# Substitutions in a minibinder against ribosomal protein uS11

The surface that the binder covered on small ribosomal subunit protein uS11 was a set of beta strands and their adjoining loops, with histidines, aliphatic side chains, a tryptophan and a tyrosine exposed. The binder was a 70-residue chain of three helices. All structures and binding effects described here were computed, and none was measured in the laboratory.

Target sequence: MAKTNNAKTVSTSEKKRKQKKFNIQKAQAHIHASFNNTIITITNEKGEAITWSSGGALGYKGSKKSTPFVAQQAAASCAKILKDYGVQEISIFVKGLGPGREAAIRGIQGTGLAVLSIKDVTSAPHNGCRAPRAPRK

Starting binder: SPREARRAVREFKRELRILDARRGGRSAEEFERRLSRIFMKYLAKMRRAGMSVHETLSVMFEALQRAAAQ

This is the structural model for those sequences.
Amino acid sequence: MAKTNNAKTVSTSEKKRKQKKFNIQKAQAHIHASFNNTIITITNEKGEAITWSSGGALGYKGSKKSTPFVAQQAAASCAKILKDYGVQEISIFVKGLGPGREAAIRGIQGTGLAVLSIKDVTSAPHNGCRAPRAPRK
Amino acid sequence: SPREARRAVREFKRELRILDARRGGRSAEEFERRLSRIFMKYLAKMRRAGMSVHETLSVMFEALQRAAAQ
């Protein structure tokens, strides 16, 4: 019996799409939120920048446009780009207490990426503490 | 190296001041393209100089906040 119906015919339909050179399964989102600016920086696990976006505060003298809505859209755009790169999982690092903080987190969560962790790094200079435990029975 | 890291930080801050001083002659879109190019350039330079991701981004964010407060 012949195995003449091979995969050659099937694979050609995939090639018509523009593919990024980059296949990354895990990425990091670094959100920095001040009262006037929300910046989202996307890196790979090694900390190499992939892309970044700002919640409308790139022109920082016009920072009055840095609203939670704009921050959410900026984060979602970054996350969409990551999905085009094949990213499936993301770790979120958040610094600052600005109004775009929660909106940026929601923007990433709403894109369907698996959020592995959300860590607040606003004022964590050194990790010398461990969680206390209740005594075991 | 620490010396290269300090230089990259100073140059980034200087580039932000120059960009801000010339803001009035550019569209918002051109300003944002130039800012994005500066941000990505100096992120890479600070990383190559041995700064961690968190150090690099914290320094860059603080510089952007300071420039915006002008």

At the start, the binder's helix 3 lay across target H30, H32, I39 and T41. Helix 2 covered target A49 and W52 and, together with helix 1, met the target loop from L58 to K61. Each candidate was made from the best design so far, called the template, and compared with it. All substitutions were in the binder.

## R to T at position 47, L to S at position 57

This pair of smaller, polar residues was predicted to diminish binding. Binder R47 had hydrogen-bonded to the backbone of target K46 and G47, while binder L57 had rested on target H30, H32 and T41. The candidate could not be placed reliably, but threonine probably lacked the reach of arginine, and serine the nonpolar surface of leucine.

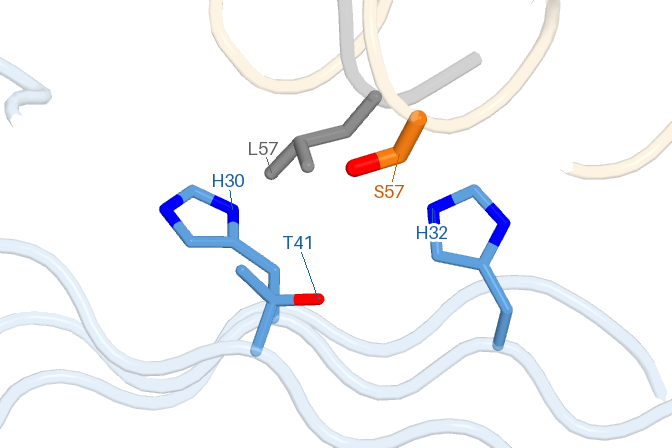
L to S at position 57 near target H30, H32 and T41, with the old side chain gray, the new one orange and target residues blue. Here and below, any dashes link polar atoms that lie close in one sampled model; a bond that most other predictions lack is treated as absent in the text.

## R to V at position 47, L to F at position 57, Q to G at position 70

Together these were computed to be strongly unfavorable, and no dependable binding arrangement emerged. A valine side chain could not supply the hydrogen bonds of binder R47, and phenylalanine may have fitted poorly against the target histidines. Binder Q70, at the chain's end, had only grazed target K61.

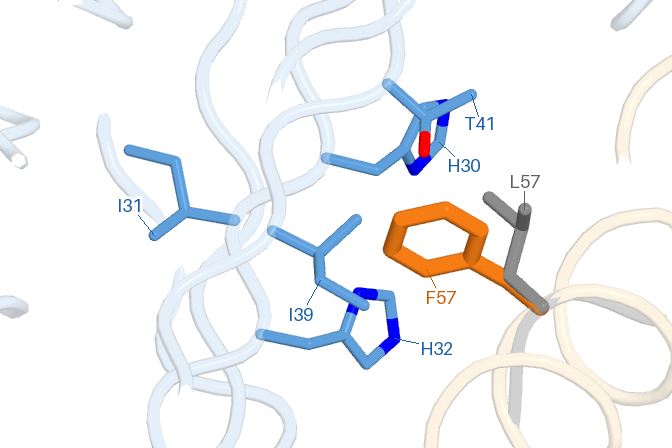
L to F at position 57, overlaid on the earlier pose beside target H30, H32, I39 and T41.

## A to E at position 67

Glutamate here left predicted binding essentially unchanged. The alanine, late in helix 3, had packed against target Y60, whereas glutamate hardly met the ring. That small contact seemed dispensable, and the template stayed as it was.

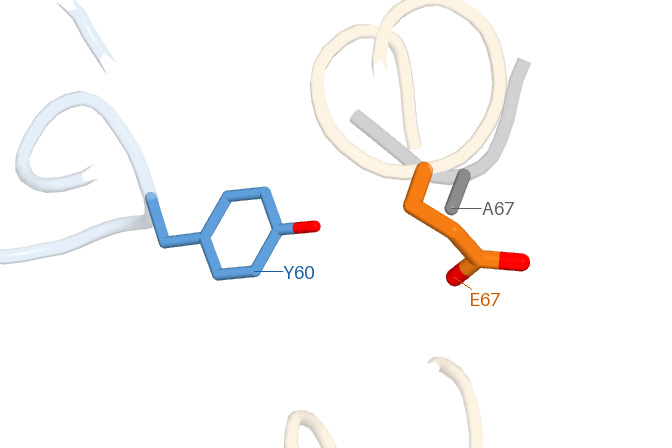
A to E at position 67 beside target Y60.

## F to G at position 31, E to I at position 32, L to F at position 57

The three substitutions were predicted to diminish binding sharply, and the binder's placement became uncertain. Glycine removed a ring that had covered target L58, G59 and Y60, and may also have loosened helix 2. Binder E32 had made no consistent contact. With binder L57 replaced as well, the cost could not be assigned to one position.

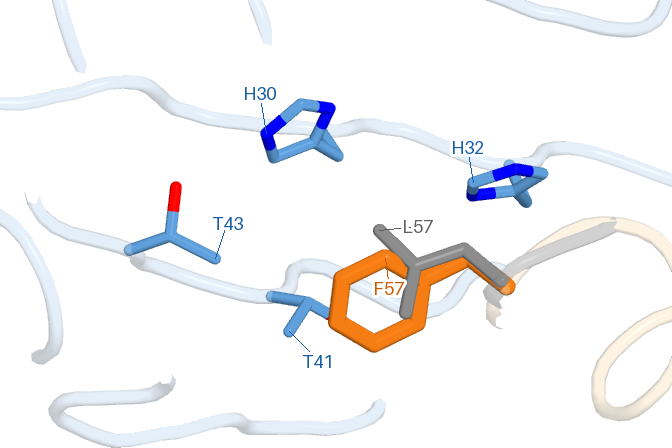
L to F at position 57, superimposed on the earlier pose near target H30, H32, T41 and T43.

## L to F at position 35, V to I at position 53, F to L at position 61

These hydrophobic exchanges were computed to be about neutral and were not kept. In a shifted pose, binder F35 retained target W52 and L58 but lost Y60. Binder I53 added target T43 to H30 and G47, and binder L61 held target H32 and I39 but lost S34. Keeping all three nonpolar probably preserved enough of the packing.

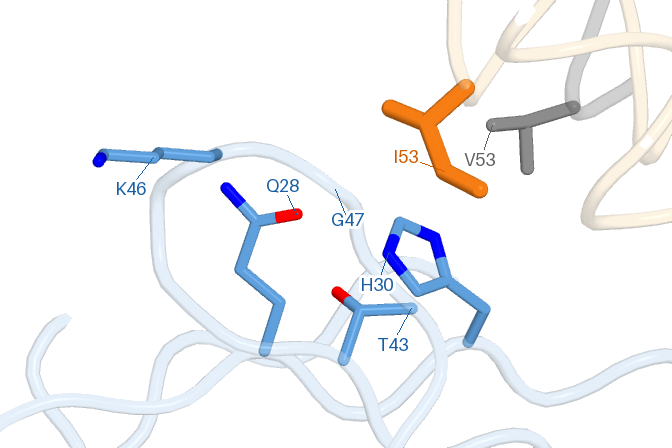
V to I at position 53 among target H30, T43 and G47.

## A to Y at position 68

Tyrosine near the end of helix 3 was predicted to boost binding, and this candidate became the template. Alanine had only brushed target Y60, while the larger ring packed against target L58. The binder also moved: its R23 gained a hydrogen bond to the target L58 backbone, its A28 met target G59, and its E32 bonded to target S54. The benefit may have come from this repositioning as much as from the ring's own contact.

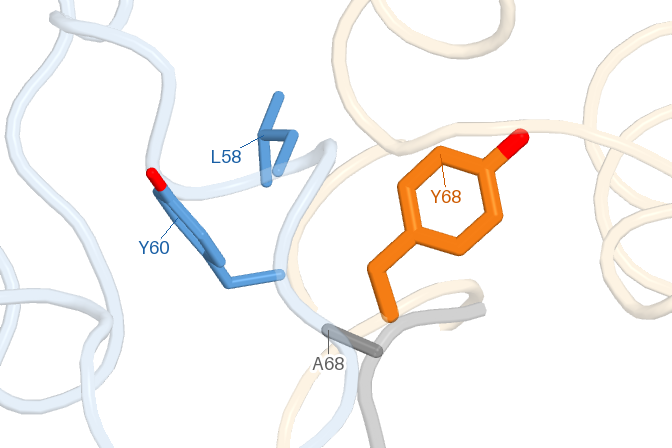
A to Y at position 68 near target L58 and Y60.

## E to M at position 55, R to K at position 66

Computed binding was much the same with these two helix 3 substitutions, so the template stood. Neither position touched the target consistently before or after, which probably explained why even removing a charge mattered little.

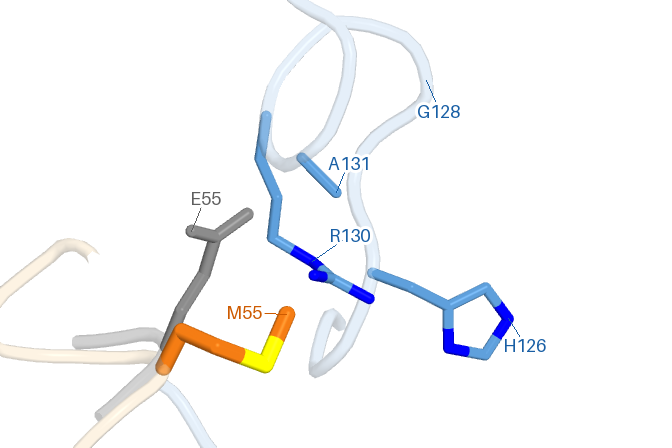
E to M at position 55, shown with target H126, G128, R130 and A131.

## D to Y at position 20, F to Y at position 39

The two tyrosines were computed to be favorable, and both entered the template. Binder D20 had formed a salt bridge with target K61; Y20 instead lay against target L58 and G59 and hydrogen-bonded to the L58 backbone. Binder Y39 kept its predecessor's packing on target W52 and added a hydrogen bond to target T41. Each thus offered a ring to cover surface and a hydroxyl for a nearby polar group, although their shares were not separated here.

As the pose adjusted, binder R23, F31 and the backbone of R26 engaged target Y60. Binder R23 gave up its contacts with target L58 and K61, and binder A28 left target G59.

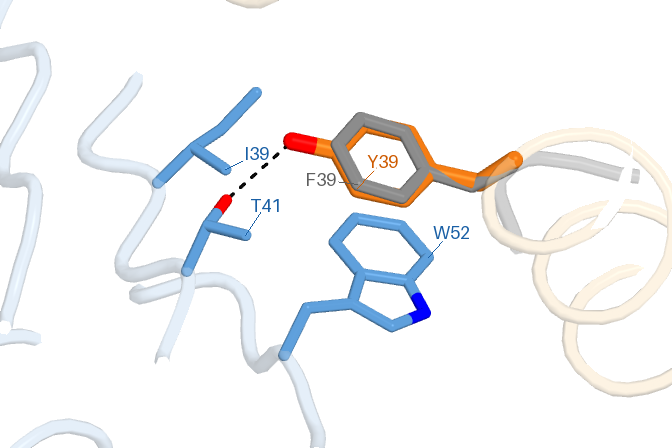
F to Y at position 39 beside target I39, T41 and W52.

## F to Y at position 31, L to I at position 35

This pair in helix 2 was predicted to diminish binding greatly. Binder F31 had packed against target Y60, but Y31 found no steady partner. Binder L35 had covered target W52 and L58, whereas I35, branched closer to its backbone, only skimmed W52. The binder shifted, its Y20 left the target loop, and its R66 approached the like charge of target R130. Chemically modest substitutions had apparently disturbed the fit well beyond their own sites.

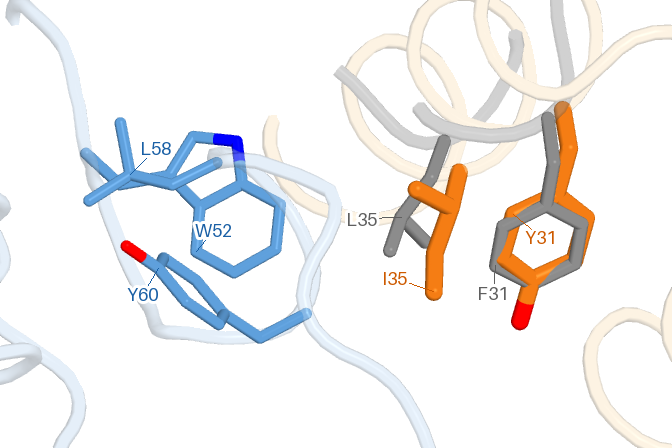
L to I at position 35 and F to Y at position 31 near target W52, L58 and Y60.

## V to N at position 53

Asparagine at this site was computed to be highly unfavorable. Valine's packing against target H30 and G47 gave way to a hydrogen bond with target Q28. Although binder Y39 gained packing on target T41, binder Y20 and F31 lost theirs on the target loop. Since isoleucine had been tolerated in a combination, position 53 appeared to need nonpolar contact more than a hydrogen bond.

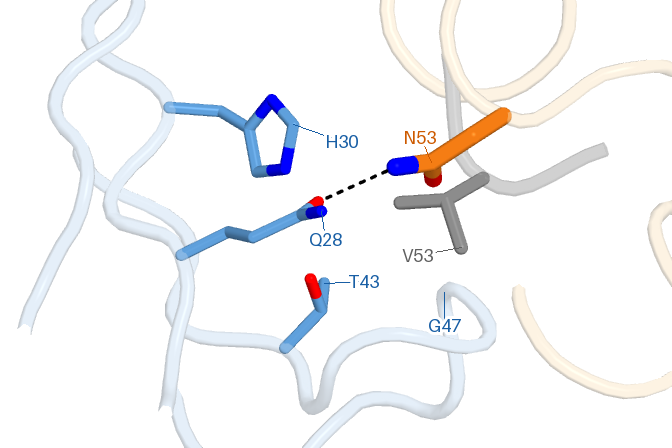
V to N at position 53 among target Q28, H30, T43 and G47.

## Y to F at position 20

Removing this hydroxyl was predicted to diminish binding. Phenylalanine lost both the hydrogen bond to the target L58 backbone and the packing on L58 and G59. Binder R23, R26 and A28 also lost contacts with target Y60, and new ones to target A57 and K65 evidently did not compensate. The hydroxyl probably held the ring, and its neighbors, against the loop.

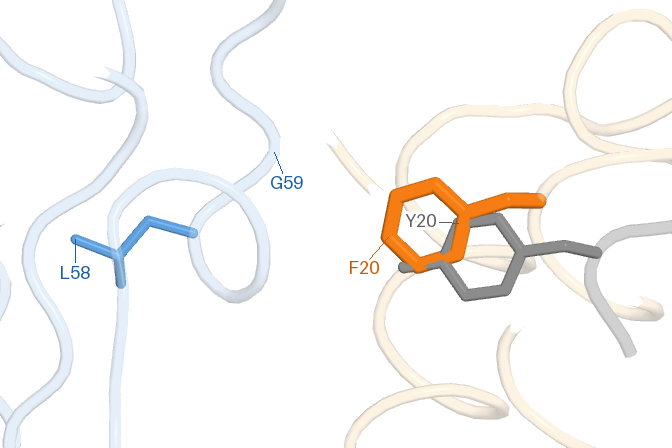
Y to F at position 20 beside target L58 and G59.

## R to M at position 26, L to I at position 64, Y to A at position 68

This combination was predicted to boost binding and became the template. Binder L64 had scarcely reached target I39, but I64 packed against both I39 and L58 of the target. Binder M26 kept the hydrogen bond to target Y60, which used its backbone, while binder A68 surrendered most of tyrosine's contact with target L58 and G59. Elsewhere, binder A28 gained a backbone hydrogen bond to target Y60, binder F61 reached target N37, and binder H54 left target V121.

Isoleucine may have taken over the covering of target L58, making the earlier tyrosine dispensable, but no candidate isolated that effect.

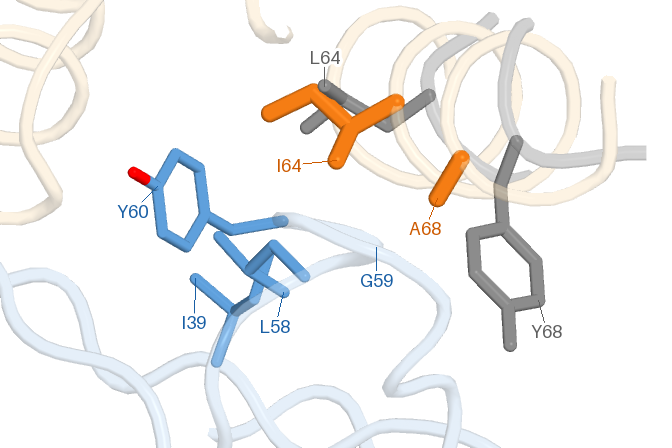
Y to A at position 68 and L to I at position 64 near target I39, L58, G59 and Y60.

## H to D at position 54

Aspartate made no appreciable difference to predicted binding and was not retained. Histidine's packing on target F93 was exchanged for a salt bridge with target K95, and the two interactions were perhaps of similar worth.

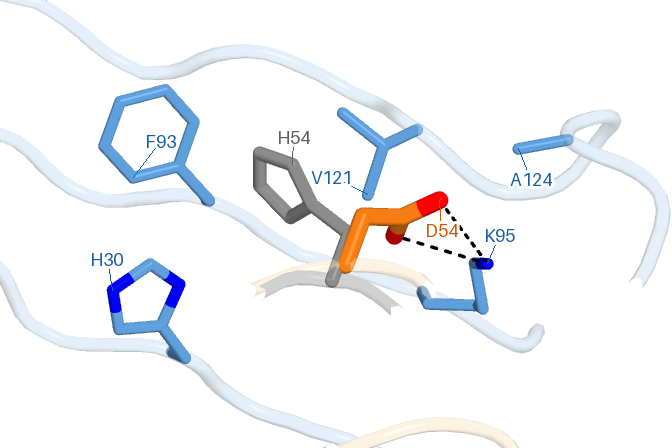
H to D at position 54 near target F93, K95 and V121.

## R to F at position 23, S to E at position 36, L to K at position 57

Computed to be very unfavorable, this candidate gave no trustworthy model of the complex. Binder R23 had hydrogen-bonded to the target G59 backbone, which a phenyl ring could not do, and the small binder S36 had bonded to target W52. Lysine may additionally have forced a charge into the patch that binder L57 had covered.

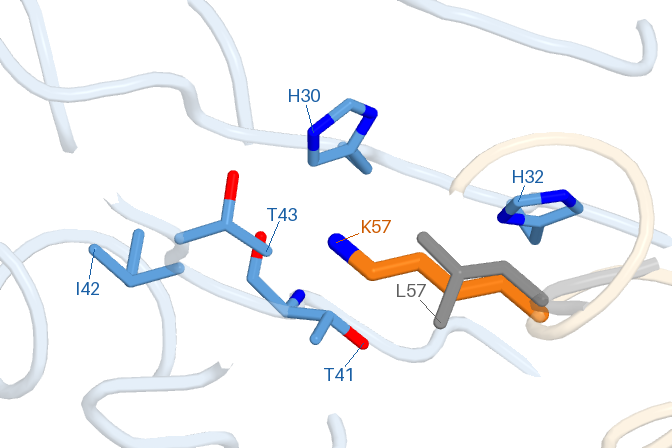
L to K at position 57, laid over the earlier pose beside target H30, H32 and T41.

## A to L at position 28, L to Y at position 57, I to V at position 64

These substitutions were predicted to diminish binding severely. Binder A28 had sat against target Y60, and binder L57 against the target histidines, so larger residues may have crowded both sites. Valine shortened the side chain that had spanned target I39 and L58. Without a reliable pose, these explanations remained tentative.

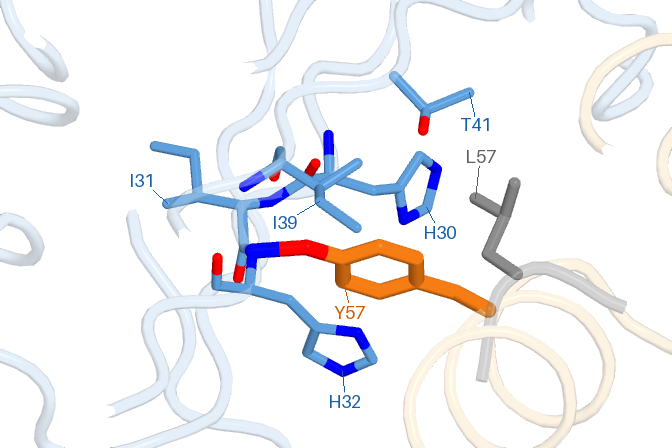
L to Y at position 57 near target H30, H32, I39 and T41.

## M to W at position 40, A to Q at position 69

The pair was computed to be markedly unfavorable. Binder W40 kept methionine's contacts with target A49 and W52 and added I50 and T51. Binder Q69 lightly touched target N36 and S63, where alanine had made no regular contact. Binder R47 lost its hydrogen bond to target G47, but the contacts did not clearly explain so large a penalty.

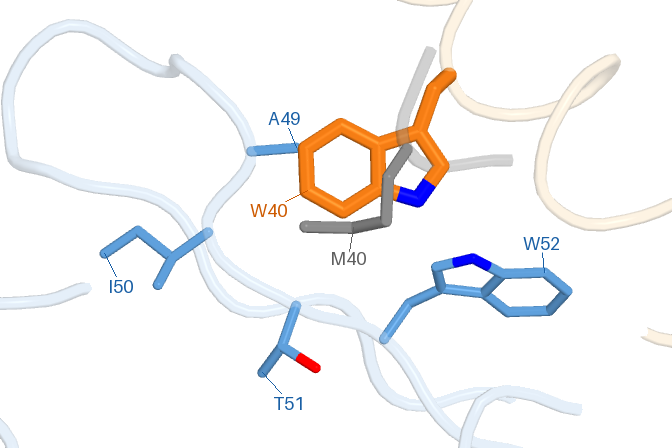
M to W at position 40 against target A49, I50, T51 and W52.

## S to I at position 27, F to Q at position 31, F to S at position 61

This set was predicted to diminish binding substantially. Binder F61 had spread over target H32, A33, S34, N37 and I39, whereas serine reached only H32, albeit with a hydrogen bond. Binder Q31 met target L58 in place of Y60, and binder I27 lost serine's faint touch on Y60. The pose moved, switching the hydrogen bond of binder Y20 to target A57 and taking binder R23 and M26 off Y60. Losing two aromatic rings was a plausible cause.

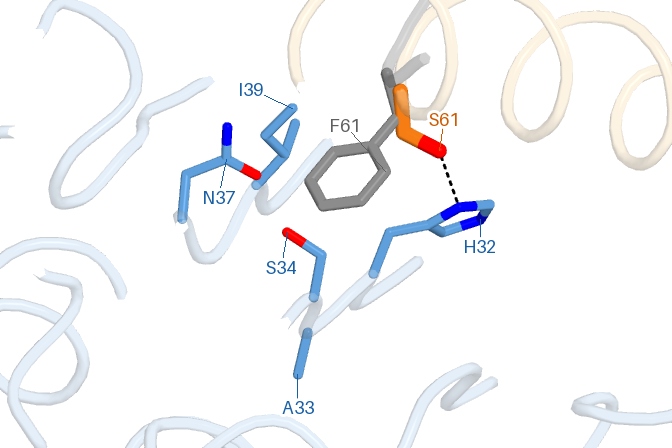
F to S at position 61 among target H32, A33, S34, N37 and I39.

## L to Y at position 57

On its own, tyrosine here was computed to be strongly unfavorable. Leucine had nestled against target H30, H32 and T41, and without it the binder could not be docked with confidence. This isolated position 57, where serine, phenylalanine and lysine had each appeared in poorer combinations. The site seemed to require both leucine's moderate size and its nonpolar character.

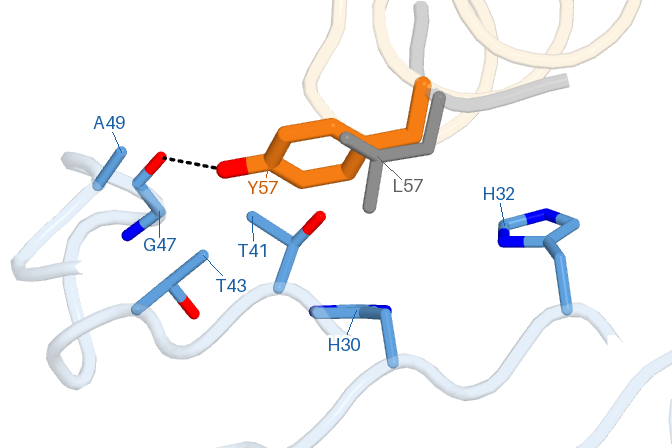
L to Y at position 57 beside target H30, H32, T41 and T43.

## The best design and what uS11 wanted from a binder

The best design was the template completed by R to M at position 26, L to I at position 64 and Y to A at position 68. It differed from the start in carrying Y20, M26, Y39 and I64, and was predicted to bind far better, with a confidently modelled interface.

Final binder: SPREARRAVREFKRELRILYARRGGMSAEEFERRLSRIYMKYLAKMRRAGMSVHETLSVMFEAIQRAAAQ

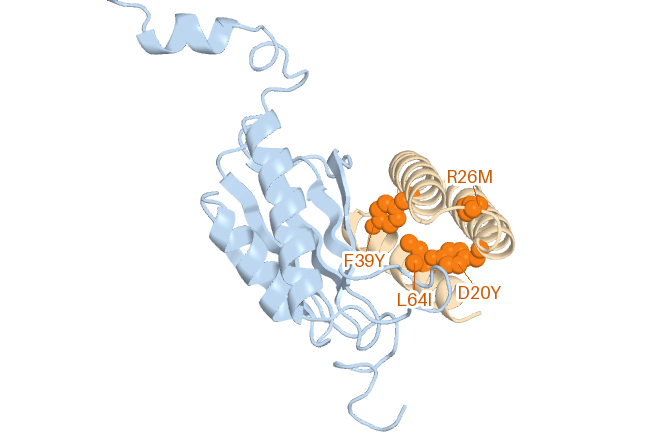
The final complex, with the target pale blue, the binder pale orange and side chains that differ from the start as orange spheres.

Over the target strands, the predictions favored a nonpolar face on helix 3: leucine at binder position 57 against target H30, H32 and T41, a branched aliphatic residue at binder position 53, and hydrophobic residues such as binder F61 and I64 over target I39. Around target W52 and A49, the preferred design kept binder L35, S36, Y39 and M40, with its R47 reaching the neighboring target backbone. At the target loop from L58 to Y60, the predictions favored binder Y20 with its hydroxyl, supported by binder F31 and backbone hydrogen bonds from positions 26 and 28.

They argued against aromatic or polar replacements at binder position 57, asparagine at 53 and phenylalanine at 20. With less certainty, because other substitutions came along, they also disfavored replacing binder F31 or R47 and enlarging M40. Hydrogen bonds were associated with better predicted binding when they accompanied close packing, and brought no gain when they replaced it.